# Fitting a nanobody to the fructose transporter subunit IIB

This site on the PTS fructose transporter subunit IIB, from the Terrabacteria group, posed a mixed chemical problem. Exposed hydrophobic side chains lay beside a cluster of carboxylates, so a binder had to cover a greasy surface without stripping water from nearby charges and leaving them unpaired.

Target sequence: MKKIVAICACPMGIAHTYMAADAIEEAANELGYQVKVETQGASGIEDKLSPKDIKEADLIMIASAVKISQSNRLEGYEDKIVKVELKQAINNSLNIIKEHI

Starting nanobody (VHH): EVQLVESGGGLVQPGGSLRLSCAASGFTNPAPVEYWVRQAPGKGLEWVATIRPNPSKTYYVDSVKGRFTISRDNAKKSLYLQMNSLRAEDTAVYYCARAEFIPDSGGTFDGWTEYRGQGTLVTVSS

Folding the sequences together gives this model.
């Protein structure tokens, strides 16, 4: 089973971060993939990706309007990373995932 | 046509409880991100809690963790905030809010629409 991981972040961290996370999760579930989405919002980092989550991922999506925290975890996995705007993650995650997995 | 209506505010002693309700009507999106914000007298808006379309995923500002619980009843199209162990610093007008993305809209600067009710006053005082 393919696995998608993502990190979502925005400056206010209230609504857009979670809208993007929901869109990514819904798209992955529709495609029958495993998914884990870390959010970096107003309450801090939630559902934090472990080193194992990152290593096992077939796709790493970064949907962020700000510099994400702890980005060094992603060193060495650049060939799996797709950076997208939050608006595109909210609106188009299904197609983005299909194009990169 | 769309409305969010808060209710359940009132005067309560420190240590008491209140349950706020937010009735939604006129919306067509079935699974929004919904949240509560509050405004203390003379202060700016403070985010309090968020519930995602997946209701098992809820988030809280540190000052209310363990005391407040956000929940939603999709059948009644209602959002709730259970507030326990209330403190004087919880005194505020509480607003329920809902964020929806507008895929073809020309334009908000962050690409989404926020709806917010008119608020319900919670006063915590001895």
């Amino acid at each position: 089973m393919k696995k998608i991981v993502a990190i979502c972040a925005c400056p206010m961290g209230i609504a857009h971060t979670y809208m993007a996370a929901d869109a990514i999760e819904e798209a992955a579930n529709e495609l029958g993939y495993q998914v884990k989405v870390e959010t970096q919002g107003a309450s801090g980092i939630e559902d934090k990706l472990s080193p194992k989550d990152i290593k096992e991922a077939d796709l790493i999506m970064i949907a962020s309007a700000v510099k994400i925290s702890q980005s060094n975890r992603l060193e060495g996995y650049e060939d799996k990373i797709v950076k997208v705007e939050l608006k595109q993650a909210i609106n188009n995650s299904l197609n983005i995932i299909k194009e990169h997995i | 046509e769309v409305q969010l209506v808060e209710s359940g505010g009132g005067l309560v002693q420190p240590g008491g409880s209140l349950r706020l309700s937010c009735a939604a009507s006129g919306f067509t999106n079935p699974a929004p991100v919904e949240y509560w914000v509050r405004q203390a007298p003379g202060k700016g808006l403070e985010w309090v809690a968020t519930i995602r379309p997946n209701p098992s995923k809820t988030y809280y500002v540190d000052s209310v963790k363990g005391r407040f619980t956000i929940s939603r009843d999709n059948a009644k199209k209602s959002l709730y905030l259970q507030m326990n162990s209330l403190r004087a610093e919880d005194t505020a007008v509480y607003y329920c809010a809902r964020a929806e993305f507008i895929p073809d809209s020309g334009g908000t600067f962050d690409g989404w629409t926020e709806y917010r009710g008119q608020g319900t006053l919670v006063t915590v005082s001895s």

All structures and binding effects here were computed rather than measured, and could be mistaken. Numbering runs sequentially along each chain, with no antibody scheme applied. Each trial was built on and compared with the best design so far, called the incumbent.

## CDR2 and the acidic helix face

Trial 1 made the edit R52G in the binder's CDR2. The arginine lay against target Y18 and D22 and formed salt bridges with D22 and E25. The edit was predicted to impair binding, and the variant could not be placed reliably on the target. Glycine has neither the charge nor the reach of arginine, and it may also have loosened the loop.

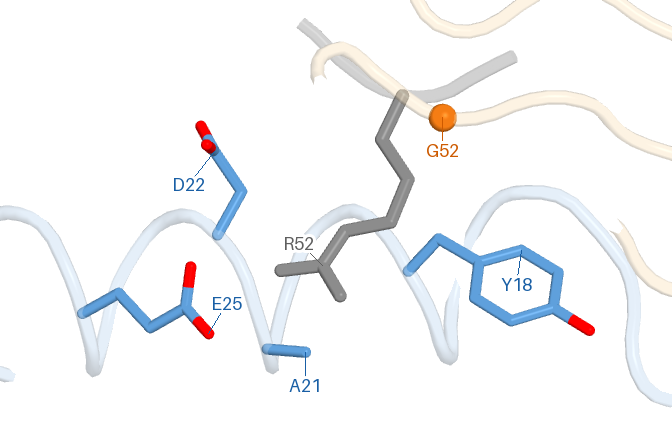
R52G beside target Y18, A21, D22 and E25, with the old side chain in gray, the new residue in orange and target residues in blue. In every panel, a dashed line is a polar contact in that particular model; the discussion ignores those that don't recur across predictions.

Trial 2 put an aromatic ring in place of the same salt-bridging arginine, with R52Y. By the model, this variant was less likely to bind. No dependable binding geometry emerged. Tyrosine could in principle pack against target Y18, but its neutral hydroxyl was probably a poor substitute for a cation between carboxylates.

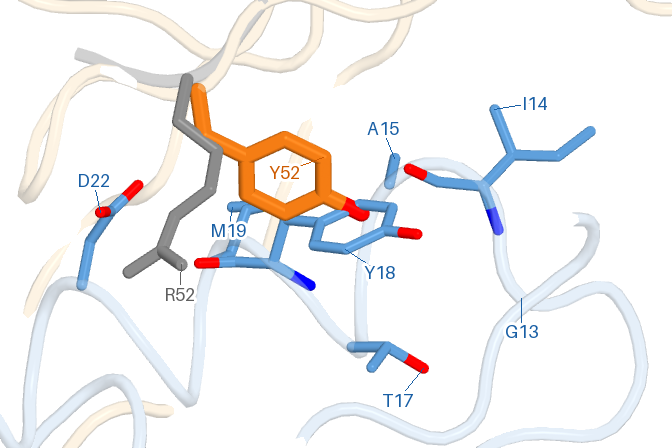
R52Y laid onto the earlier design's pose, near target I14, A15, Y18, M19 and D22.

Trial 3 moved along CDR2 to Y59L, replacing a ring that rested against target Y18 and E46. The edit was predicted to destabilize the complex, and the binder's placement became uncertain. Leucine is hydrophobic but lacks a flat face and a polar tip, which may matter where an aromatic patch meets an acidic loop.

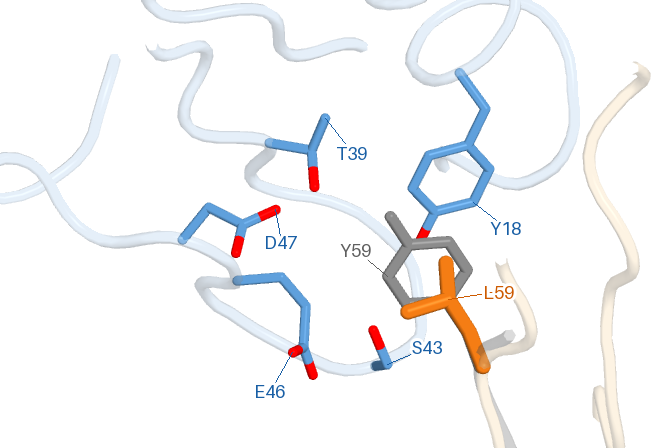
Y59L with target Y18, T39, S43, E46 and D47.

Trial 4 combined R52K with A99Y in CDR3. Binder R52 paired with target D22 and E25, while A99 only grazed target A15 and M19. Together the edits were predicted to impair binding, and they left no trustworthy structure to inspect. Lysine kept the charge but may have missed arginine's hydrogen-bond geometry, or tyrosine may have crowded the space around A99. The trial could not separate these explanations.

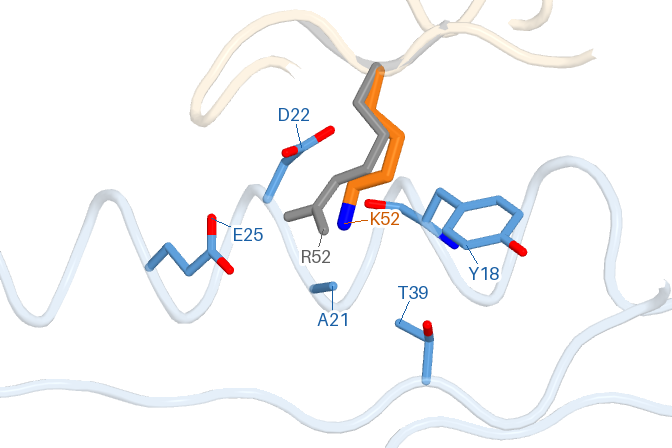
R52K laid onto the earlier design's pose, with target Y18, A21, D22, E25 and T39.

In trial 5, R52L exchanged the arginine spanning target Y18, D22 and E25 for a shorter, branched hydrocarbon. The model made this variant less likely to bind and found no convincing orientation for it. Any packing that leucine offered apparently could not repay the loss of the acids' charged partner.

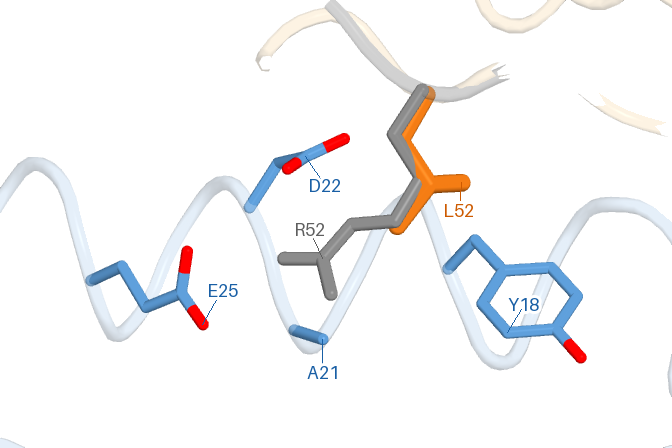
R52L superimposed on the earlier design's pose, beside target Y18, A21, D22 and E25.

## The hydrophobic patch and its borders

Trial 6 introduced Y35E in CDR1, where the tyrosine leaned on target I14. This was predicted to destabilize the complex. The new contacts could not be read with confidence, but a carboxylate is costly to dehydrate against isoleucine, and extra negative charge probably suited this acidic site poorly.

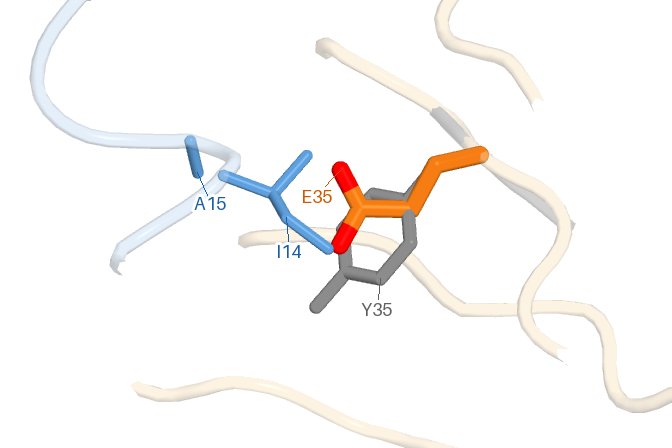
Y35E next to target I14 and A15.

Trial 7 added a hydroxyl in CDR3 through F101Y. The phenylalanine touched target M19, I90 and N91. Predicted binding was essentially unchanged, so the starting design remained the incumbent. Tyrosine stayed against I90 and N91 but lost M19, suggesting that the hydroxyl could be accommodated without offering a net gain.

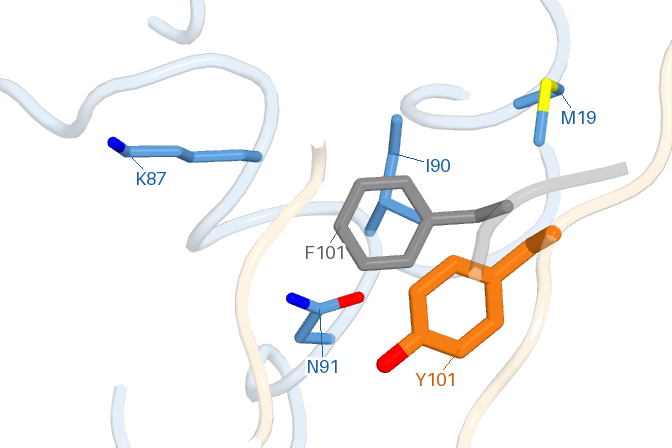
F101Y among target M19, K87, I90 and N91.

Trial 8 tested Y59R, putting a cation where the binder's ring had met target Y18 and E46. The edit was predicted to impair binding, and no reliable complex formed in the model. Nearby acids were not enough to make arginine suitable. Taken with Y59L, this suggested that the shape of tyrosine mattered more here than charge or hydrophobicity alone.

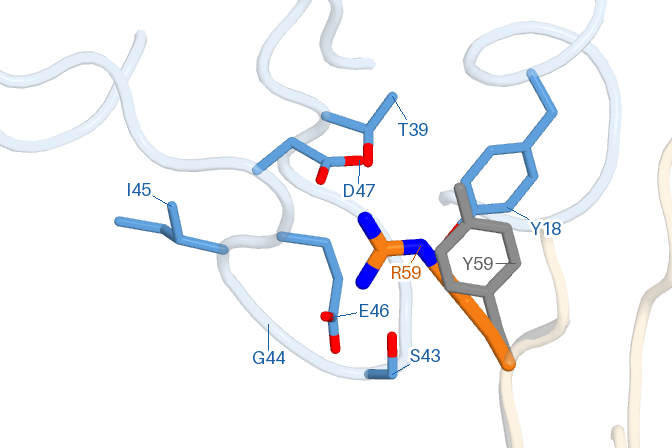
Y59R laid onto the earlier design's pose, with target Y18, T39 and the loop from S43 to D47.

Trial 9 made E34M in CDR1, at a glutamate with no persistent contact to the target. The edit was predicted to improve binding and was carried forward into a new incumbent. Methionine did not engage the target either, while binder Y35 lost its contact with target I14 and binder W47 lost target S43. The contacts therefore did not explain the gain. Removing a negative charge near an acidic target, or packing the nanobody's own loops better, may have contributed.

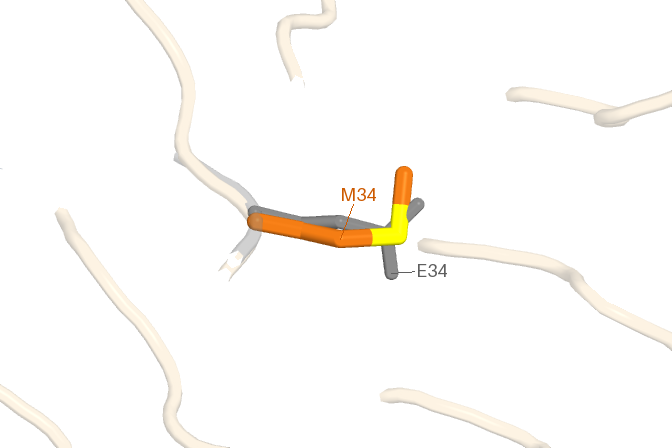
E34M on the binder, with no target residue close enough to be drawn.

## CDR3 and CDR2 on either side of the patch

Trial 10 paired Y59W with F101D. In the incumbent, Y59 lay against target Y18 and E46, and F101 against target K87 and N91. The pair was predicted to destabilize the complex severely, with no credible binding arrangement. Tryptophan may have been too bulky, and aspartate gave up an aromatic packing surface, but neither edit could be blamed separately.

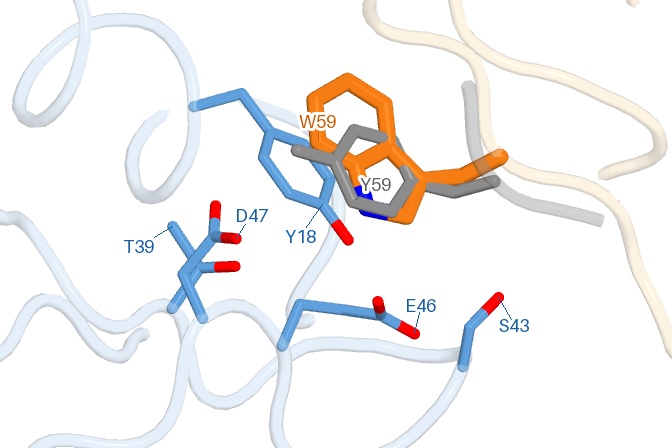
Y59W beside target Y18, T39, S43, E46 and D47.

Trial 11 made P103E, at a CDR3 proline that only brushed target N91. By the model, the variant was about as likely to bind as the incumbent, and it was not kept. The glutamate found no lasting partner. Elsewhere, binder Y35 regained target I14 while binder F101 lost target K87, shifts that may have offset each other.

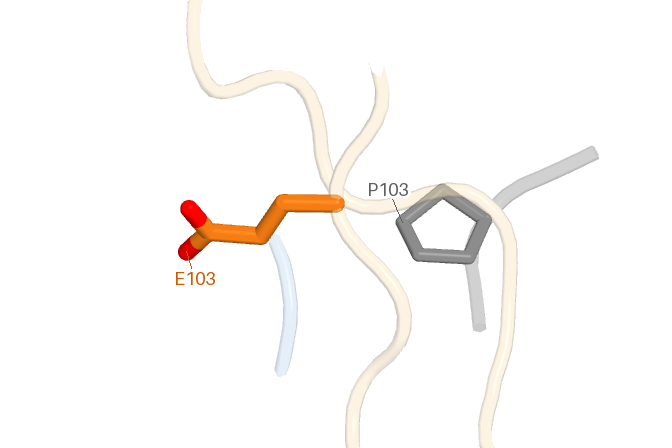
P103E with the old binder laid onto the new pose and no target residue near enough to be drawn.

Trial 12 replaced the same proline at the edge of target N91 with glycine, P103G. Predicted binding again stayed level, and the incumbent stood. Glycine made no consistent target contact, and binder W112 slipped off target M19. Tolerance of both glutamate and glycine suggested that position 103 contributed little in this background.

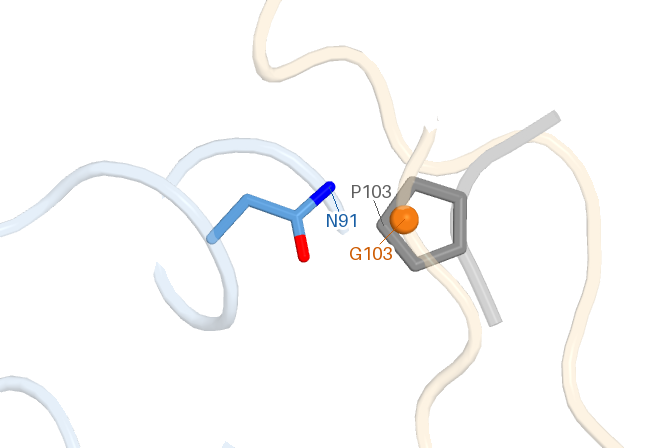
P103G near target N91.

Trial 13 joined R52N to A99L. The arginine touched target Y18 and paired with D22 and E25, whereas the alanine lay just within reach of target A15 and M19. This variant was far less likely to bind, by the model, and its position on the target was unresolved. Short, neutral asparagine could not form salt bridges, which fitted the earlier results at 52, although added bulk at 99 may also have hurt.

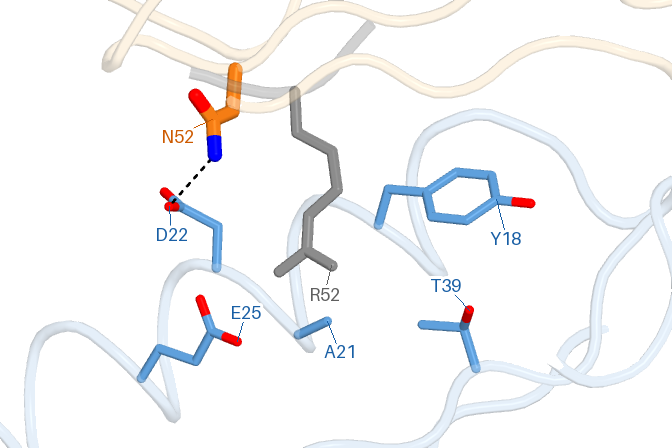
R52N with target Y18, A21, D22, E25 and T39.

Trial 14 combined Y59K, at the ring contacting target Y18 and E46, with E100D, at a CDR3 residue that skimmed target M19. The edits were predicted to impair binding greatly, and no dependable contacts could be assigned. Losing the tyrosine was a plausible cause, given the single edits at 59, but shortening E100 could also have disturbed CDR3.

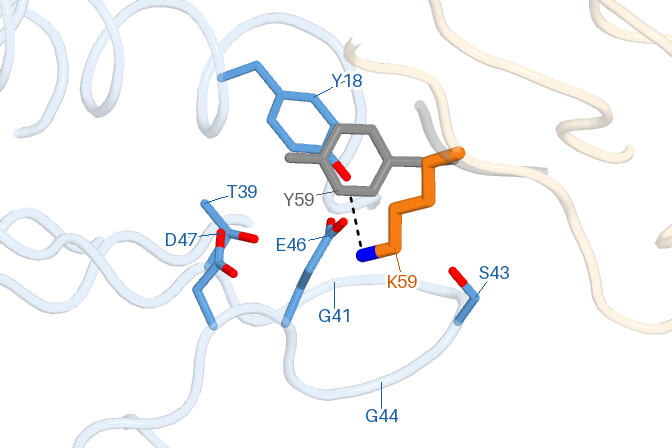
Y59K near target Y18, T39, S43, E46 and D47.

Trial 15 changed CDR3 with T108Y and W112F. Binder T108 had no regular target partner, while W112 rested on target H16 and M19. The pair was predicted to stabilize the complex, and both edits joined E34M in the incumbent. Neither new ring held a steady contact with the target in that model, so direct packing did not account for the result. The loop may have settled into a more suitable shape, and the credit could not be divided between the edits.

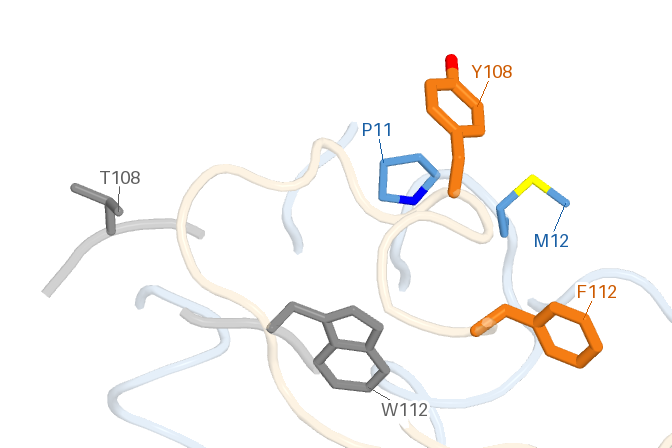
W112F and T108Y with the old binder laid onto the new pose, alongside target P11 and M12.

## The helical edges of the site

Trial 16 made R52S, placing a small hydroxyl side chain where arginine still met target Y18 and bridged to D22 and E25. The edit was predicted to destabilize the complex sharply, leaving no well-defined binding mode. Even with CDR1 and CDR3 altered, the interface seemed to depend on a long, charged side chain at this position.

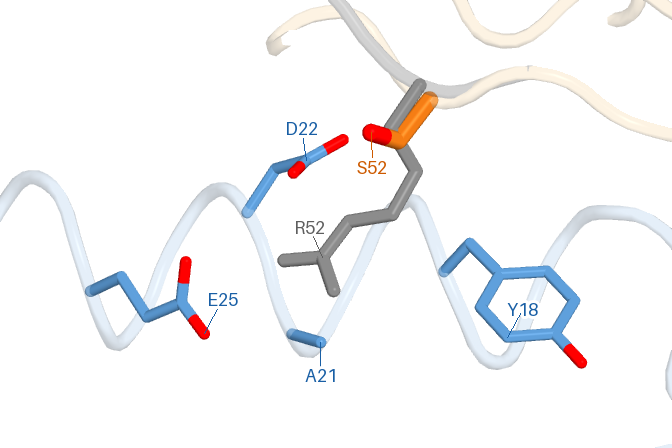
R52S laid onto the earlier design's pose, with target Y18, A21, D22 and E25.

Trial 17 edited the neighboring CDR2 residue, P53K, where the proline sat against target D22. This was predicted to improve binding, and the variant became the incumbent. K53 made a hydrogen bond to D22 involving the backbone, lay along target E26 and formed a salt bridge with it. Binder R52 also gained contact with target A21. The likely benefit was charge pairing extended farther along the acidic helix, perhaps helped by freeing the backbone from proline's ring.

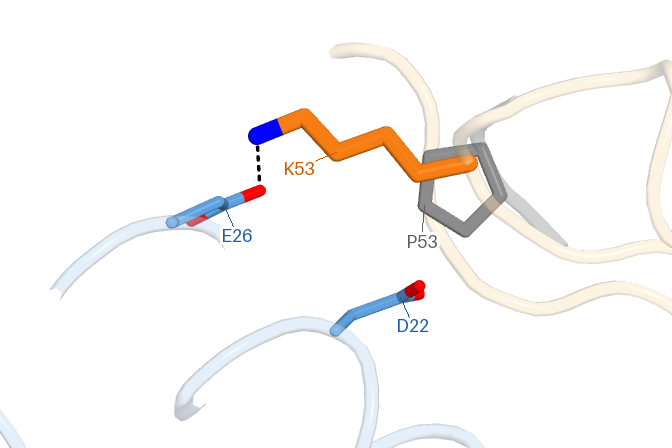
P53K beside target D22 and E26.

Trial 18 repeated F101Y in this newer background, where the phenylalanine contacted target K87, I90 and N91. The edit was predicted neither to improve nor to impair binding appreciably, and phenylalanine was retained. Tyrosine kept the same partners, again suggesting that the ring did the packing and the hydroxyl added little.

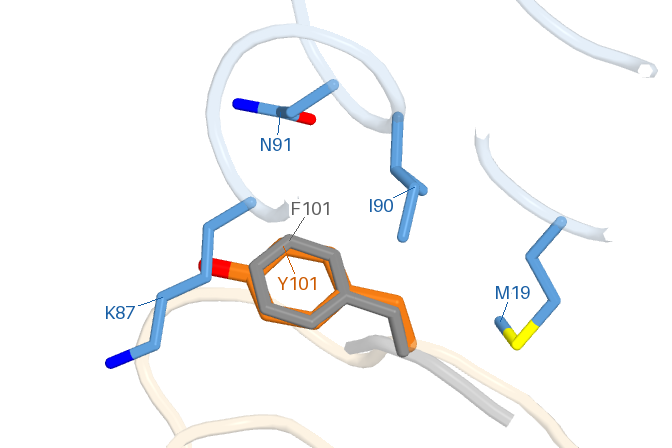
F101Y with target M19, K87, I90 and N91.

## The interface as a whole

The best design overall was the incumbent from trial 17, carrying E34M, P53K, T108Y and W112F. By the model, it was far more likely to bind than the starting nanobody, and its interface was predicted with confidence.

Final sequence: EVQLVESGGGLVQPGGSLRLSCAASGFTNPAPVMYWVRQAPGKGLEWVATIRKNPSKTYYVDSVKGRFTISRDNAKKSLYLQMNSLRAEDTAVYYCARAEFIPDSGGYFDGFTEYRGQGTLVTVSS

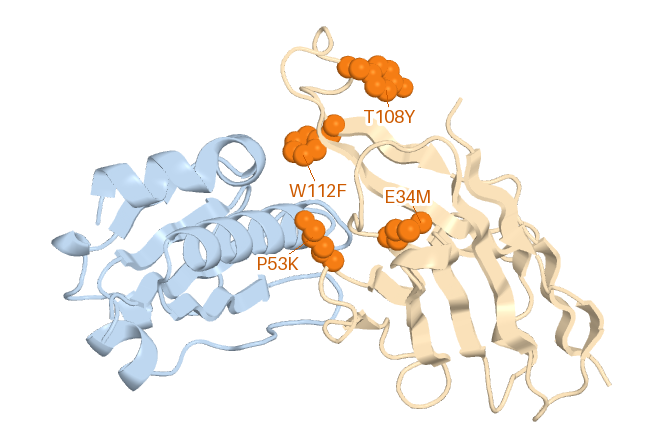
The whole final complex, with the target in pale blue, the binder in pale orange and side chains that differ from the start as orange spheres.

The predictions favored long, positive side chains facing the target's acidic helix: arginine at binder position 52 for D22 and E25, and lysine at 53 for E26. Binder K57 added a salt bridge to target D47, though it was never varied. At 59 they favored tyrosine against target Y18 and E46, and at 35 tyrosine over glutamate against target I14 and A15. The untested binder residues V33, W47 and T50 completed the cover over the hydrophobic patch.

In CDR3, either phenylalanine or tyrosine suited position 101, against target K87, I90 and N91. In the final model, binder D110 paired with K87 and F112 lay against target H16, K87 and I90, although that packing had not been steady when F112 first appeared. Y108 and F112 were supported only as a pair, and position 103 tolerated change. Methionine was favored over glutamate at 34 without steady target contact, so residues behind the interface deserved attention too.

The predictions argued against replacing R52 or Y59, even with a cation, and against putting an acid on the hydrophobic patch. Larger residues at 99 and aspartate at 100 or 101 remained suspect, but appeared only alongside other edits. Overall, the model preferred aromatic rings kept on the target's packing surfaces, with positive charge added where it could reach a carboxylate without displacing one of those rings.